Designing a minibinder against a DUF2141 protein

How does a small protein grip a surface made largely of loops? The site on this DUF2141 domain-containing protein from Chitinilyticum combines an oily aromatic ring, a positively charged lysine and small residues whose backbone can form hydrogen bonds. A binder has to cover the nonpolar parts without leaving polar groups buried and unpaired. Every structure and binding outcome described here is computed, and none is measured.

The target sequence is: MIRLAALGLSLGALLASVSAWACEDLKVRARPGLSVNVDHVRHGDLLTVFLSVQQFGKTPASFAGDAISITDQHGQRYYPLERRGALHGPLAPSAAAQKAELIFDLKGDSLAQTLELR

The starting binder, 75 residues long, is: GTEYRVLRSELVARSKDGKTEAWMNREEDEDGNISYILEFRDVEAPGVSLRIPLPDFDSFEEAAEWNRELFARNQ

Backbone model:
């Protein structure tokens, strides 16, 4: 099922489920302790992914090097041109979801399928 | 295969509207491995939950207290 039962984390998190056509088909894979919800994906000259993120582990989550990526329908991997908001630096533990943006320059006919935060 | 046993479970937070609960679970897989799982339960939809494995805890008491304090700071 594409639609995961992401319960609204009552302490600032929301269940993300929209209409099938506006539904984000972007699959998210996140490290243990991290909760990631895709709020919106903006398609333009660049791809912008708007996220709500939470770190529930004791250690702030750092995403160095190639830890954040999108994989397209052909298996081609892309890394962010820019990380904004809560993912600009280490993500401190918090019970409140924090906002972030990731900006990608996808090439050709690429369609984002999987977002990974390792 | 995919069975786990919940050895211990405690409520660590409740949403202001009472509809979402956060529970700390100590769980054992088929190989005897222990995991600490933060489970968000929908009070109105039993059986629907979001489960977040938590690394870096040495005991149930540590995991529960850490998260209870985390949620309390953001209430």
């Amino acid at each position: 099922m594409i639609r995961l039962a992401a319960l609204g984390l009552s302490l600032g998190a929301l269940l993300a489920s929209v209409s099938a056509w506006a539904c984000e088909d972007l699959k998210v894979r996140a490290r243990p302790g991290l909760s990631v919800n895709v709020d919106h994906v903006r398609h333009g000259d660049l791809l912008t992914v708007f996220l709500s993120v939470q770190q529930f582990g004791k250690t702030p989550a750092s995403f160095a090097g190639d830890a954040i990526s999108i994989t397209d329908q052909h298996g081609q991997r892309y890394y962010p041109l820019e990380r904004r908001g809560a993912l600009h630096g280490p993500l401190a533990p918090s019970a409140a979801a924090q906002k972030a943006e990731l900006i990608f320059d996808l090439k050709g006919d690429s369609l984002a399928q999987t977002l990974e935060l390792r | 295969g995919t069975e786990y046993r919940v050895l211990r479970s405690e409520l660590v937070a409740r949403s202001k509207d009472g509809k979402t609960e956060a529970w700390m679970n100590r769980e054992e897989d088929e190989d005897g491995n222990i995991s600490y799982i933060l489970e968000f339960r929908d009070v109105e939809a039993p059986g629907v939950s979001l489960r977040i494995p938590l690394p870096d805890f040495d005991s149930f008491e540590e995991a529960a207290e850490w998260n209870r304090e985390l949620f309390a700071r953001n209430q």

In the starting model, binder Leu38, Phe40, Ile52, Leu54 and Phe71 gather around target Phe56, and binder Glu62 forms a salt bridge with target Lys58. The binder's helix also lies against the target loop from Pro93 to Ala95. Each step makes one or more replacements in the incumbent, the best binder so far, and is compared with it.

What happens with Asn74Ser, in the binder's helix? Predicted affinity decreases. Asn74 rests against target Ala95, while the serine variant has no reliable pose from which to read contacts. Serine is still polar but shorter, so it may simply fail to reach the target loop.

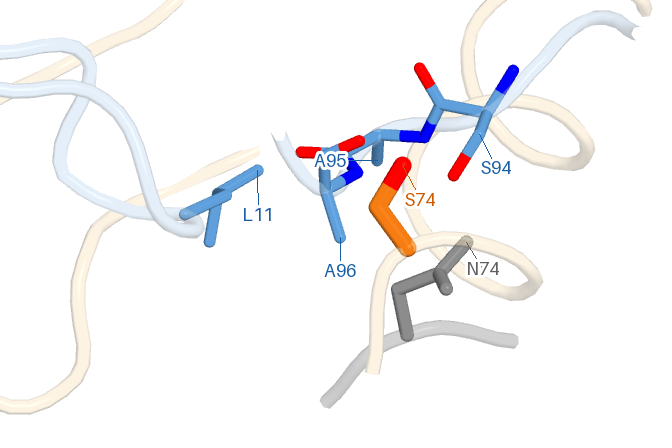
Asn74Ser is overlaid on the earlier pose near target Ser94, Ala95 and Ala96, with the old side chain gray, the new one orange and target residues blue. Here and below, any dashes link polar atoms that lie close in one sampled model; a bond that most other predictions lack is treated as absent in the text.

How does Pro53Trp + Trp66Tyr fare? It scores below the incumbent. Pro53, in the binder's fourth strand, lies against target Pro32 and makes a backbone-to-backbone hydrogen bond with target Gly33. Trp66, in the helix, covers target Lys58 and Pro93. The variant's placement is uncertain. A bulky ring at 53 could disturb the backbone pairing, or a different ring at 66 could fit less well.

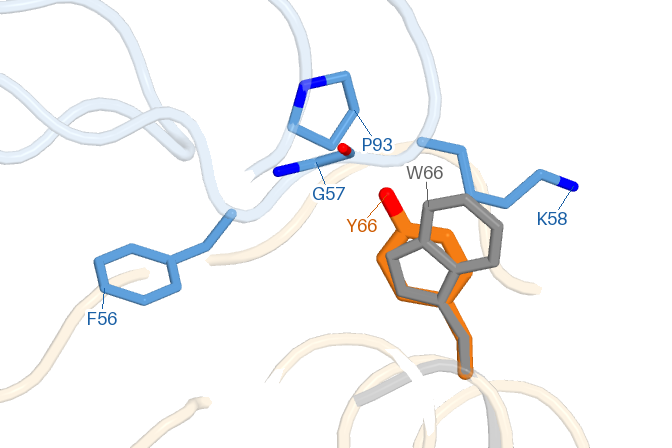
Trp66Tyr is overlaid on the earlier pose beside target Phe56, Gly57, Lys58 and Pro93.

What about Pro53Arg + Leu70Met? The pair is expected to hurt. Binder Leu70 sits in the helix against target Pro93, Ser94 and Ala95, and methionine exchanges its branched shape for a flexible chain. Arginine puts a long, charged group where proline meets target Pro32. With no dependable model of the complex, either replacement could be responsible.

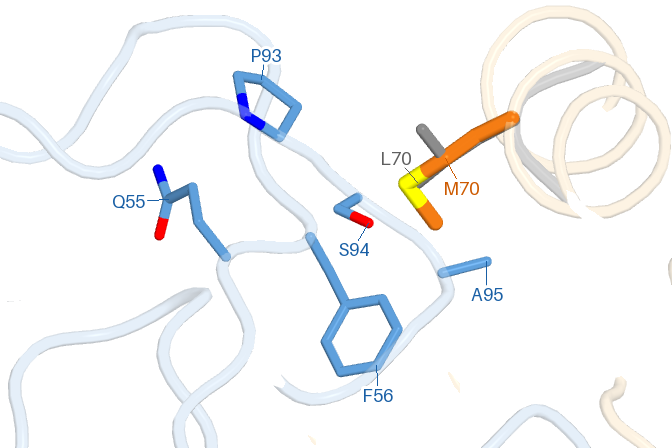
Leu70Met is overlaid on the earlier pose near target Phe56, Pro93, Ser94 and Ala95.

Next, what comes of Ser49Val + Trp66Asp? The result is a large predicted loss, with no trustworthy pose. Ser49, in the binder's fourth strand, has no lasting contact with the target. Aspartate at 66 might seem a natural partner for target Lys58, but it gives up the broad ring that covers that lysine and target Pro93. Lost packing is a plausible cause, although the valine may contribute.

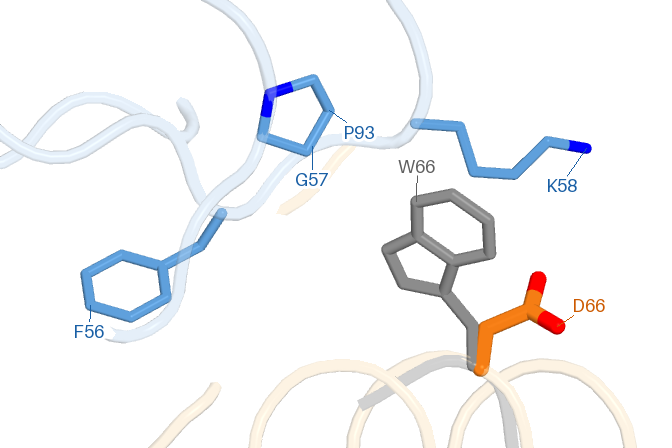
Trp66Asp is overlaid on the earlier pose next to target Gly57, Lys58 and Pro93.

What does Asn67Gln do in the binder's helix? Predicted affinity increases greatly. Asn67 only grazes target Phe56, whereas glutamine, longer by a methylene group, hydrogen-bonds to that residue's backbone. The binder also shifts, bringing its Ile52 against target Ser35, its Trp66 against target Gly57 and its Leu70 against target Phe56. The extra reach appears to allow a snugger fit across the site. This variant becomes the incumbent.

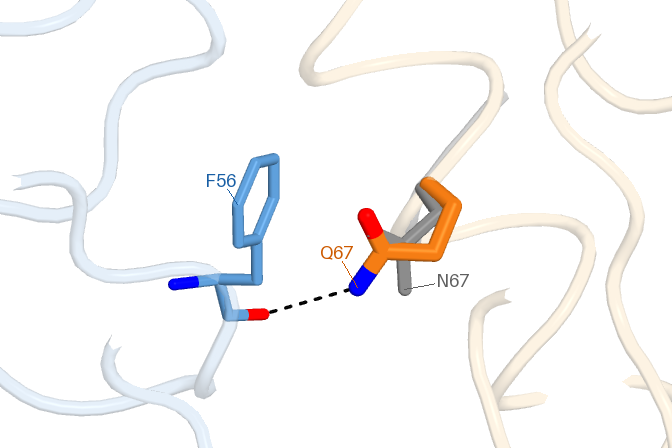
Asn67Gln is shown beside target Phe56, with the old binder overlaid on the new pose.

How does Phe57Leu, in the loop before the binder's helix, compare? It is computed to be strongly unfavorable. Phe57 lies against target Lys58, and the leucine variant cannot be placed with confidence. An aromatic face can support a lysine's carbon chain and attract its charge. Leucine is hydrophobic too, but lacks that face, which may explain the difference.

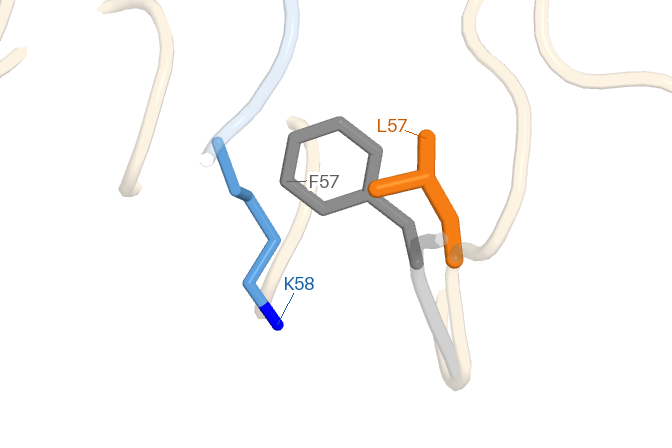
Phe57Leu is overlaid on the earlier pose beside target Lys58.

What follows from Leu38Gln + Phe71Tyr? The variant scores far below the incumbent, and its binding geometry is unresolved. Binder Leu38, in the third strand, contacts target Phe56, while binder Phe71, in the helix, contacts target Phe56 and Ala95. Both replacements bring polar groups into this oily cluster, where they may shed water without finding partners. Their separate effects are unknown.

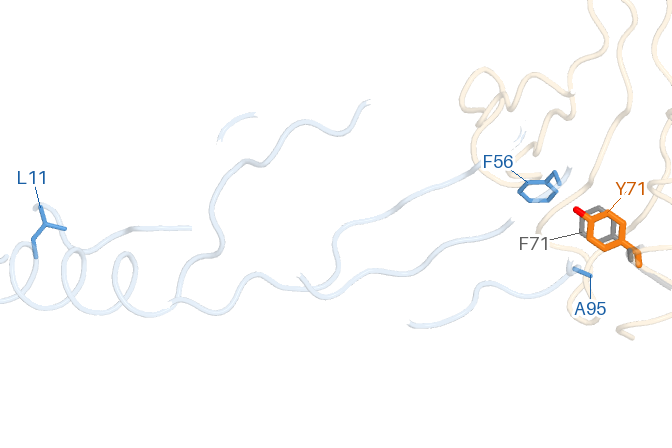
Phe71Tyr is shown with target Leu11, Phe56 and Ala95.

And Leu54Glu + Gln75Leu? These are expected to hurt substantially. Glutamate at binder loop position 54 still contacts target Phe56, as leucine does. At the binder's tip, Gln75 has no persistent contact, and leucine merely brushes target Ala6. Binder Ile52 gains packing on target Phe56, but binder Asp56 trades its backbone hydrogen bond with target Lys58 for packing, and binder Asn74 loses the hydrogen bond it has in the incumbent with target Ser94. A negative charge beside the ring may be costly even though the contact survives.

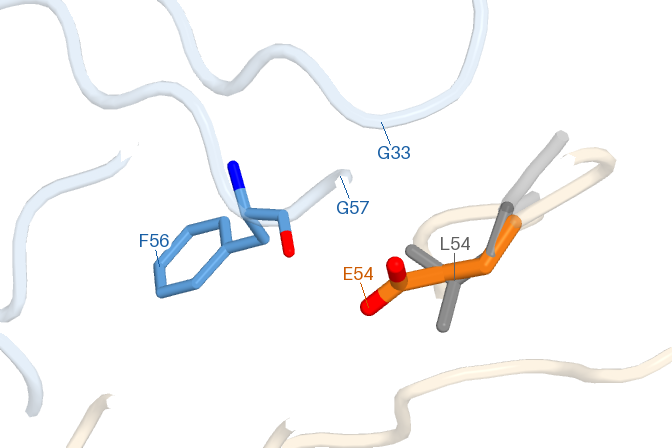
Leu54Glu is shown near target Gly33, Phe56 and Gly57.

Where does Trp23Phe + Leu70Phe lead? Predicted affinity decreases sharply, and no clear pose emerges. Trp23, in the binder's second strand, makes no consistent target contact, though changing it could affect the fold. Binder Leu70 by now fits against target Phe56 and the stretch from Pro93 to Ala95. A rigid, larger ring may crowd that space, but the pair does not isolate this effect.

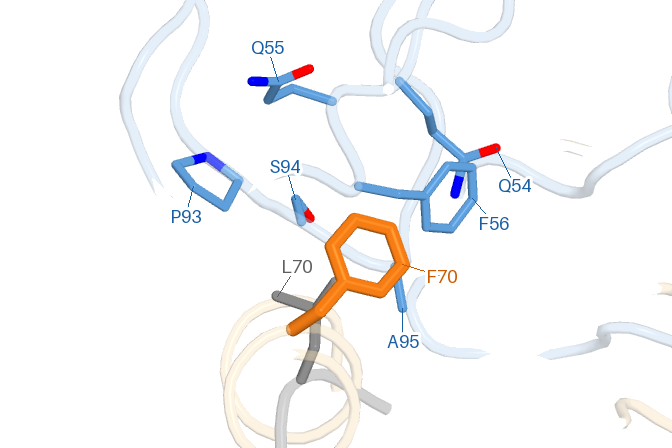
Leu70Phe is overlaid on the earlier pose among target Phe56, Pro93, Ser94 and Ala95.

What is the effect of Asn74Leu? It brings a large predicted loss. In the incumbent, binder Asn74 hydrogen-bonds to target Ser94 and rests on target Ala95 and Ala96. The variant yields no reliable pose. Leucine is similar in size but its side chain cannot form hydrogen bonds. Taken with the serine result, this suggests that the position needs both polarity and reach.

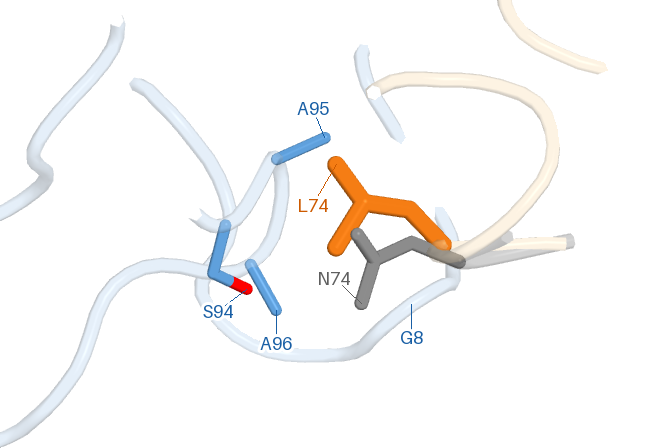
Asn74Leu is overlaid on the earlier pose near target Ser94, Ala95 and Ala96.

How does Leu54Ile + Trp66His turn out? It scores above the incumbent. Binder Ile54 keeps the nonpolar contact with target Phe56. His66 gives up the tryptophan's contact with target Pro93, but stays against target Gly57 and Lys58 and adds hydrogen bonds to the backbone of target Phe56 and Gly57. Binder Asn74 meanwhile loses its bond to target Ser94. A compact ring that both packs and bonds may suit this loop better than tryptophan, tyrosine or aspartate, though isoleucine may share the credit. Both replacements are carried forward.

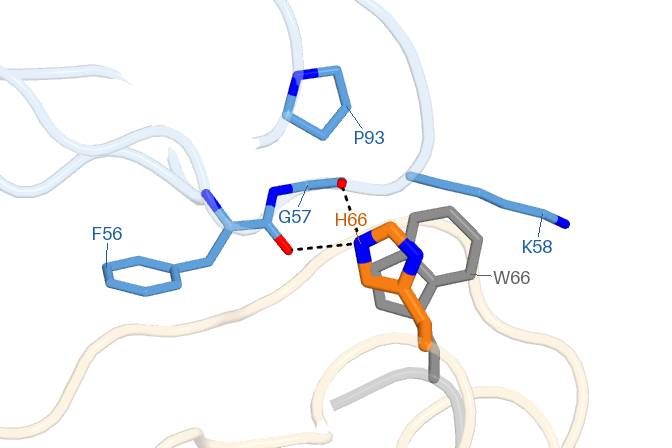
Trp66His is shown with target Phe56, Gly57, Lys58 and Pro93.

What results from Gln67Ile + Asn74Glu? The combination is computed to be favorable, and the pose shifts. Binder Ile67 packs against target Phe56 in place of the glutamine's backbone hydrogen bond. Binder Glu74 restores the bond to target Ser94 while keeping contact with target Ala95 and Ala96, consistent with a need for polarity and reach. Position 67 can evidently engage the target through packing as well, although neither replacement is tested alone. The pair enters the incumbent.

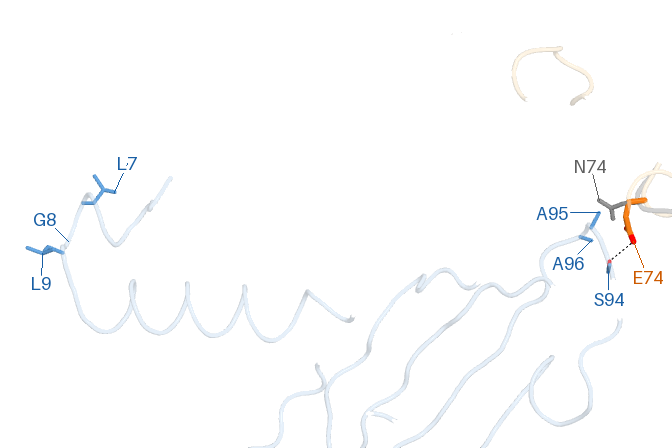
Asn74Glu is shown near target Ser94, Ala95 and Ala96.

What happens with Phe57Leu + Leu70Gln? A steep predicted loss follows, leaving the pose uncertain. The binder again loses the ring that meets target Lys58, and an amide replaces the leucine against target Phe56, Pro93 and Ser94. Phe57Leu alone is already strongly unfavorable in an earlier design, so this step says little about glutamine at 70.

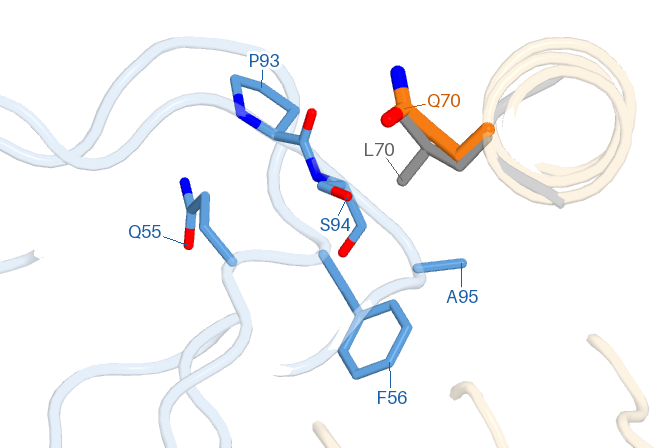
Leu70Gln is overlaid on the earlier pose near target Phe56, Pro93 and Ser94.

How does Asp56Gln + Glu74Tyr compare? It scores well below the incumbent, with no convincing placement on the target. Binder Asp56, in the loop, shares a backbone hydrogen bond with target Lys58, and glutamine removes a negative charge near that lysine. Tyrosine at 74 is polar but bulky, and may not reproduce the glutamate's bond to target Ser94. Either change could account for the result.

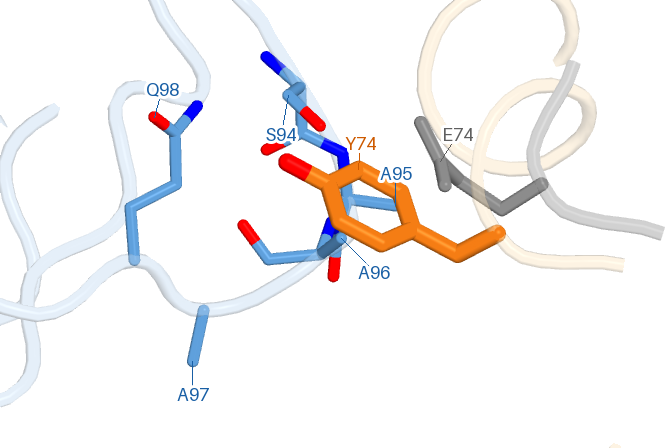
Glu74Tyr is overlaid on the earlier pose beside target Ser94, Ala95 and Ala96.

What does Phe40Tyr + Glu62Arg bring? Predicted affinity decreases markedly, and the complex cannot be modelled with confidence. Phe40, in the binder's third strand, contacts target Phe56, and tyrosine adds a hydroxyl there. Arginine at helix position 62 puts a like charge where glutamate forms the salt bridge with target Lys58. Repulsion is the likelier explanation, but it is not isolated.

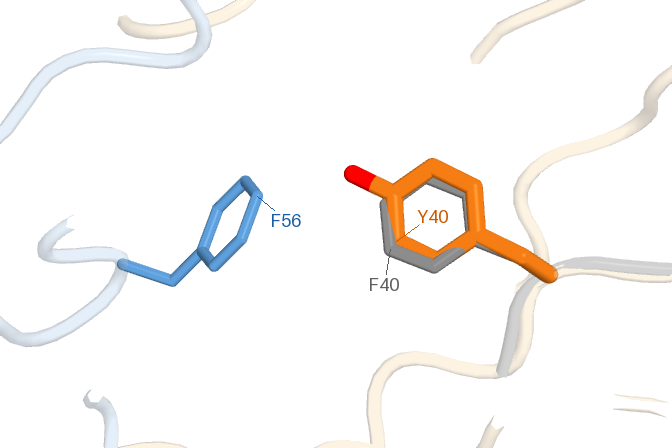
Phe40Tyr is overlaid on the earlier pose beside target Phe56.

What comes of Phe40Arg + Ile54Val? Predicted affinity is essentially unchanged, and the incumbent stays. Binder Arg40 makes only glancing contact with target Phe56, where phenylalanine packs against it, while binder Val54 keeps the isoleucine's contact with that ring. The pose shifts and binder Ile52 gains contact with target Ser35, which may compensate. The ring at 40 thus seems dispensable here, adding to the suspicion that Glu62Arg drives the preceding loss.

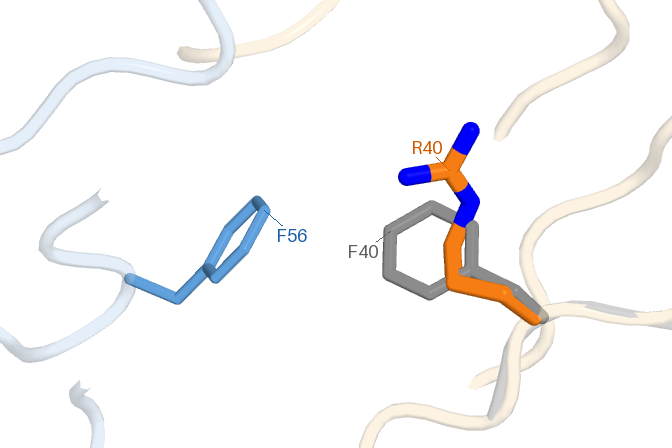
Phe40Arg is shown beside target Phe56, with the old binder overlaid on the new pose.

The best design overall carries Leu54Ile + Trp66His + Gln67Ile + Asn74Glu, with position 67 having passed from asparagine through glutamine. It scores far above the starting binder, and its interface is predicted with confidence.

Its sequence is: GTEYRVLRSELVARSKDGKTEAWMNREEDEDGNISYILEFRDVEAPGVSLRIPIPDFDSFEEAAEHIRELFAREQ

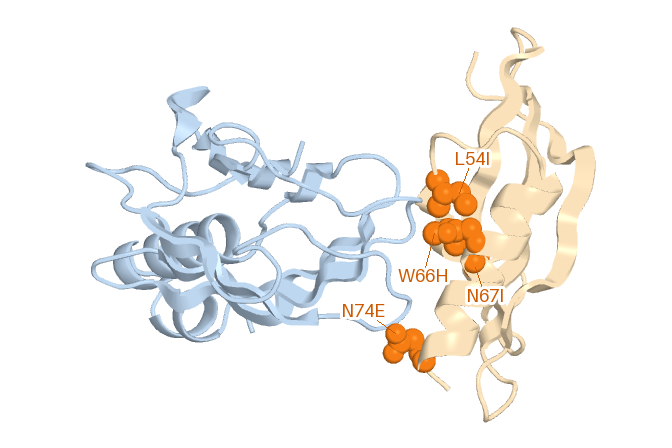
The final complex shows the target in pale blue and the binder in pale orange, with side chains that differ from the start as orange spheres.

What, then, does this target want? The predictions favor a nonpolar enclosure for target Phe56, supplied by binder Leu38, Ile52, Ile54, Ile67, Leu70 and Phe71, with position 40 more forgiving. Binder position 67 does best when it reaches that residue, by hydrogen bonding or by packing. Around target Gly57 and Lys58, the models favor an aromatic ring at binder 57, an acid at 62 and a compact, hydrogen-bonding ring at 66, with Asp56 keeping its backbone bond. At the edges, they favor binder Pro53 paired with target Gly33, and a polar side chain at binder 74 long enough to reach target Ser94.

The clearest changes to avoid, because they are predicted to hurt on their own, are leucine at binder 57 and serine or leucine at 74. Evidence from paired replacements also argues, less firmly, against polar groups at 38, 54 or 71, a positive charge at 62, aspartate at 66, and departures from Pro53 or Leu70.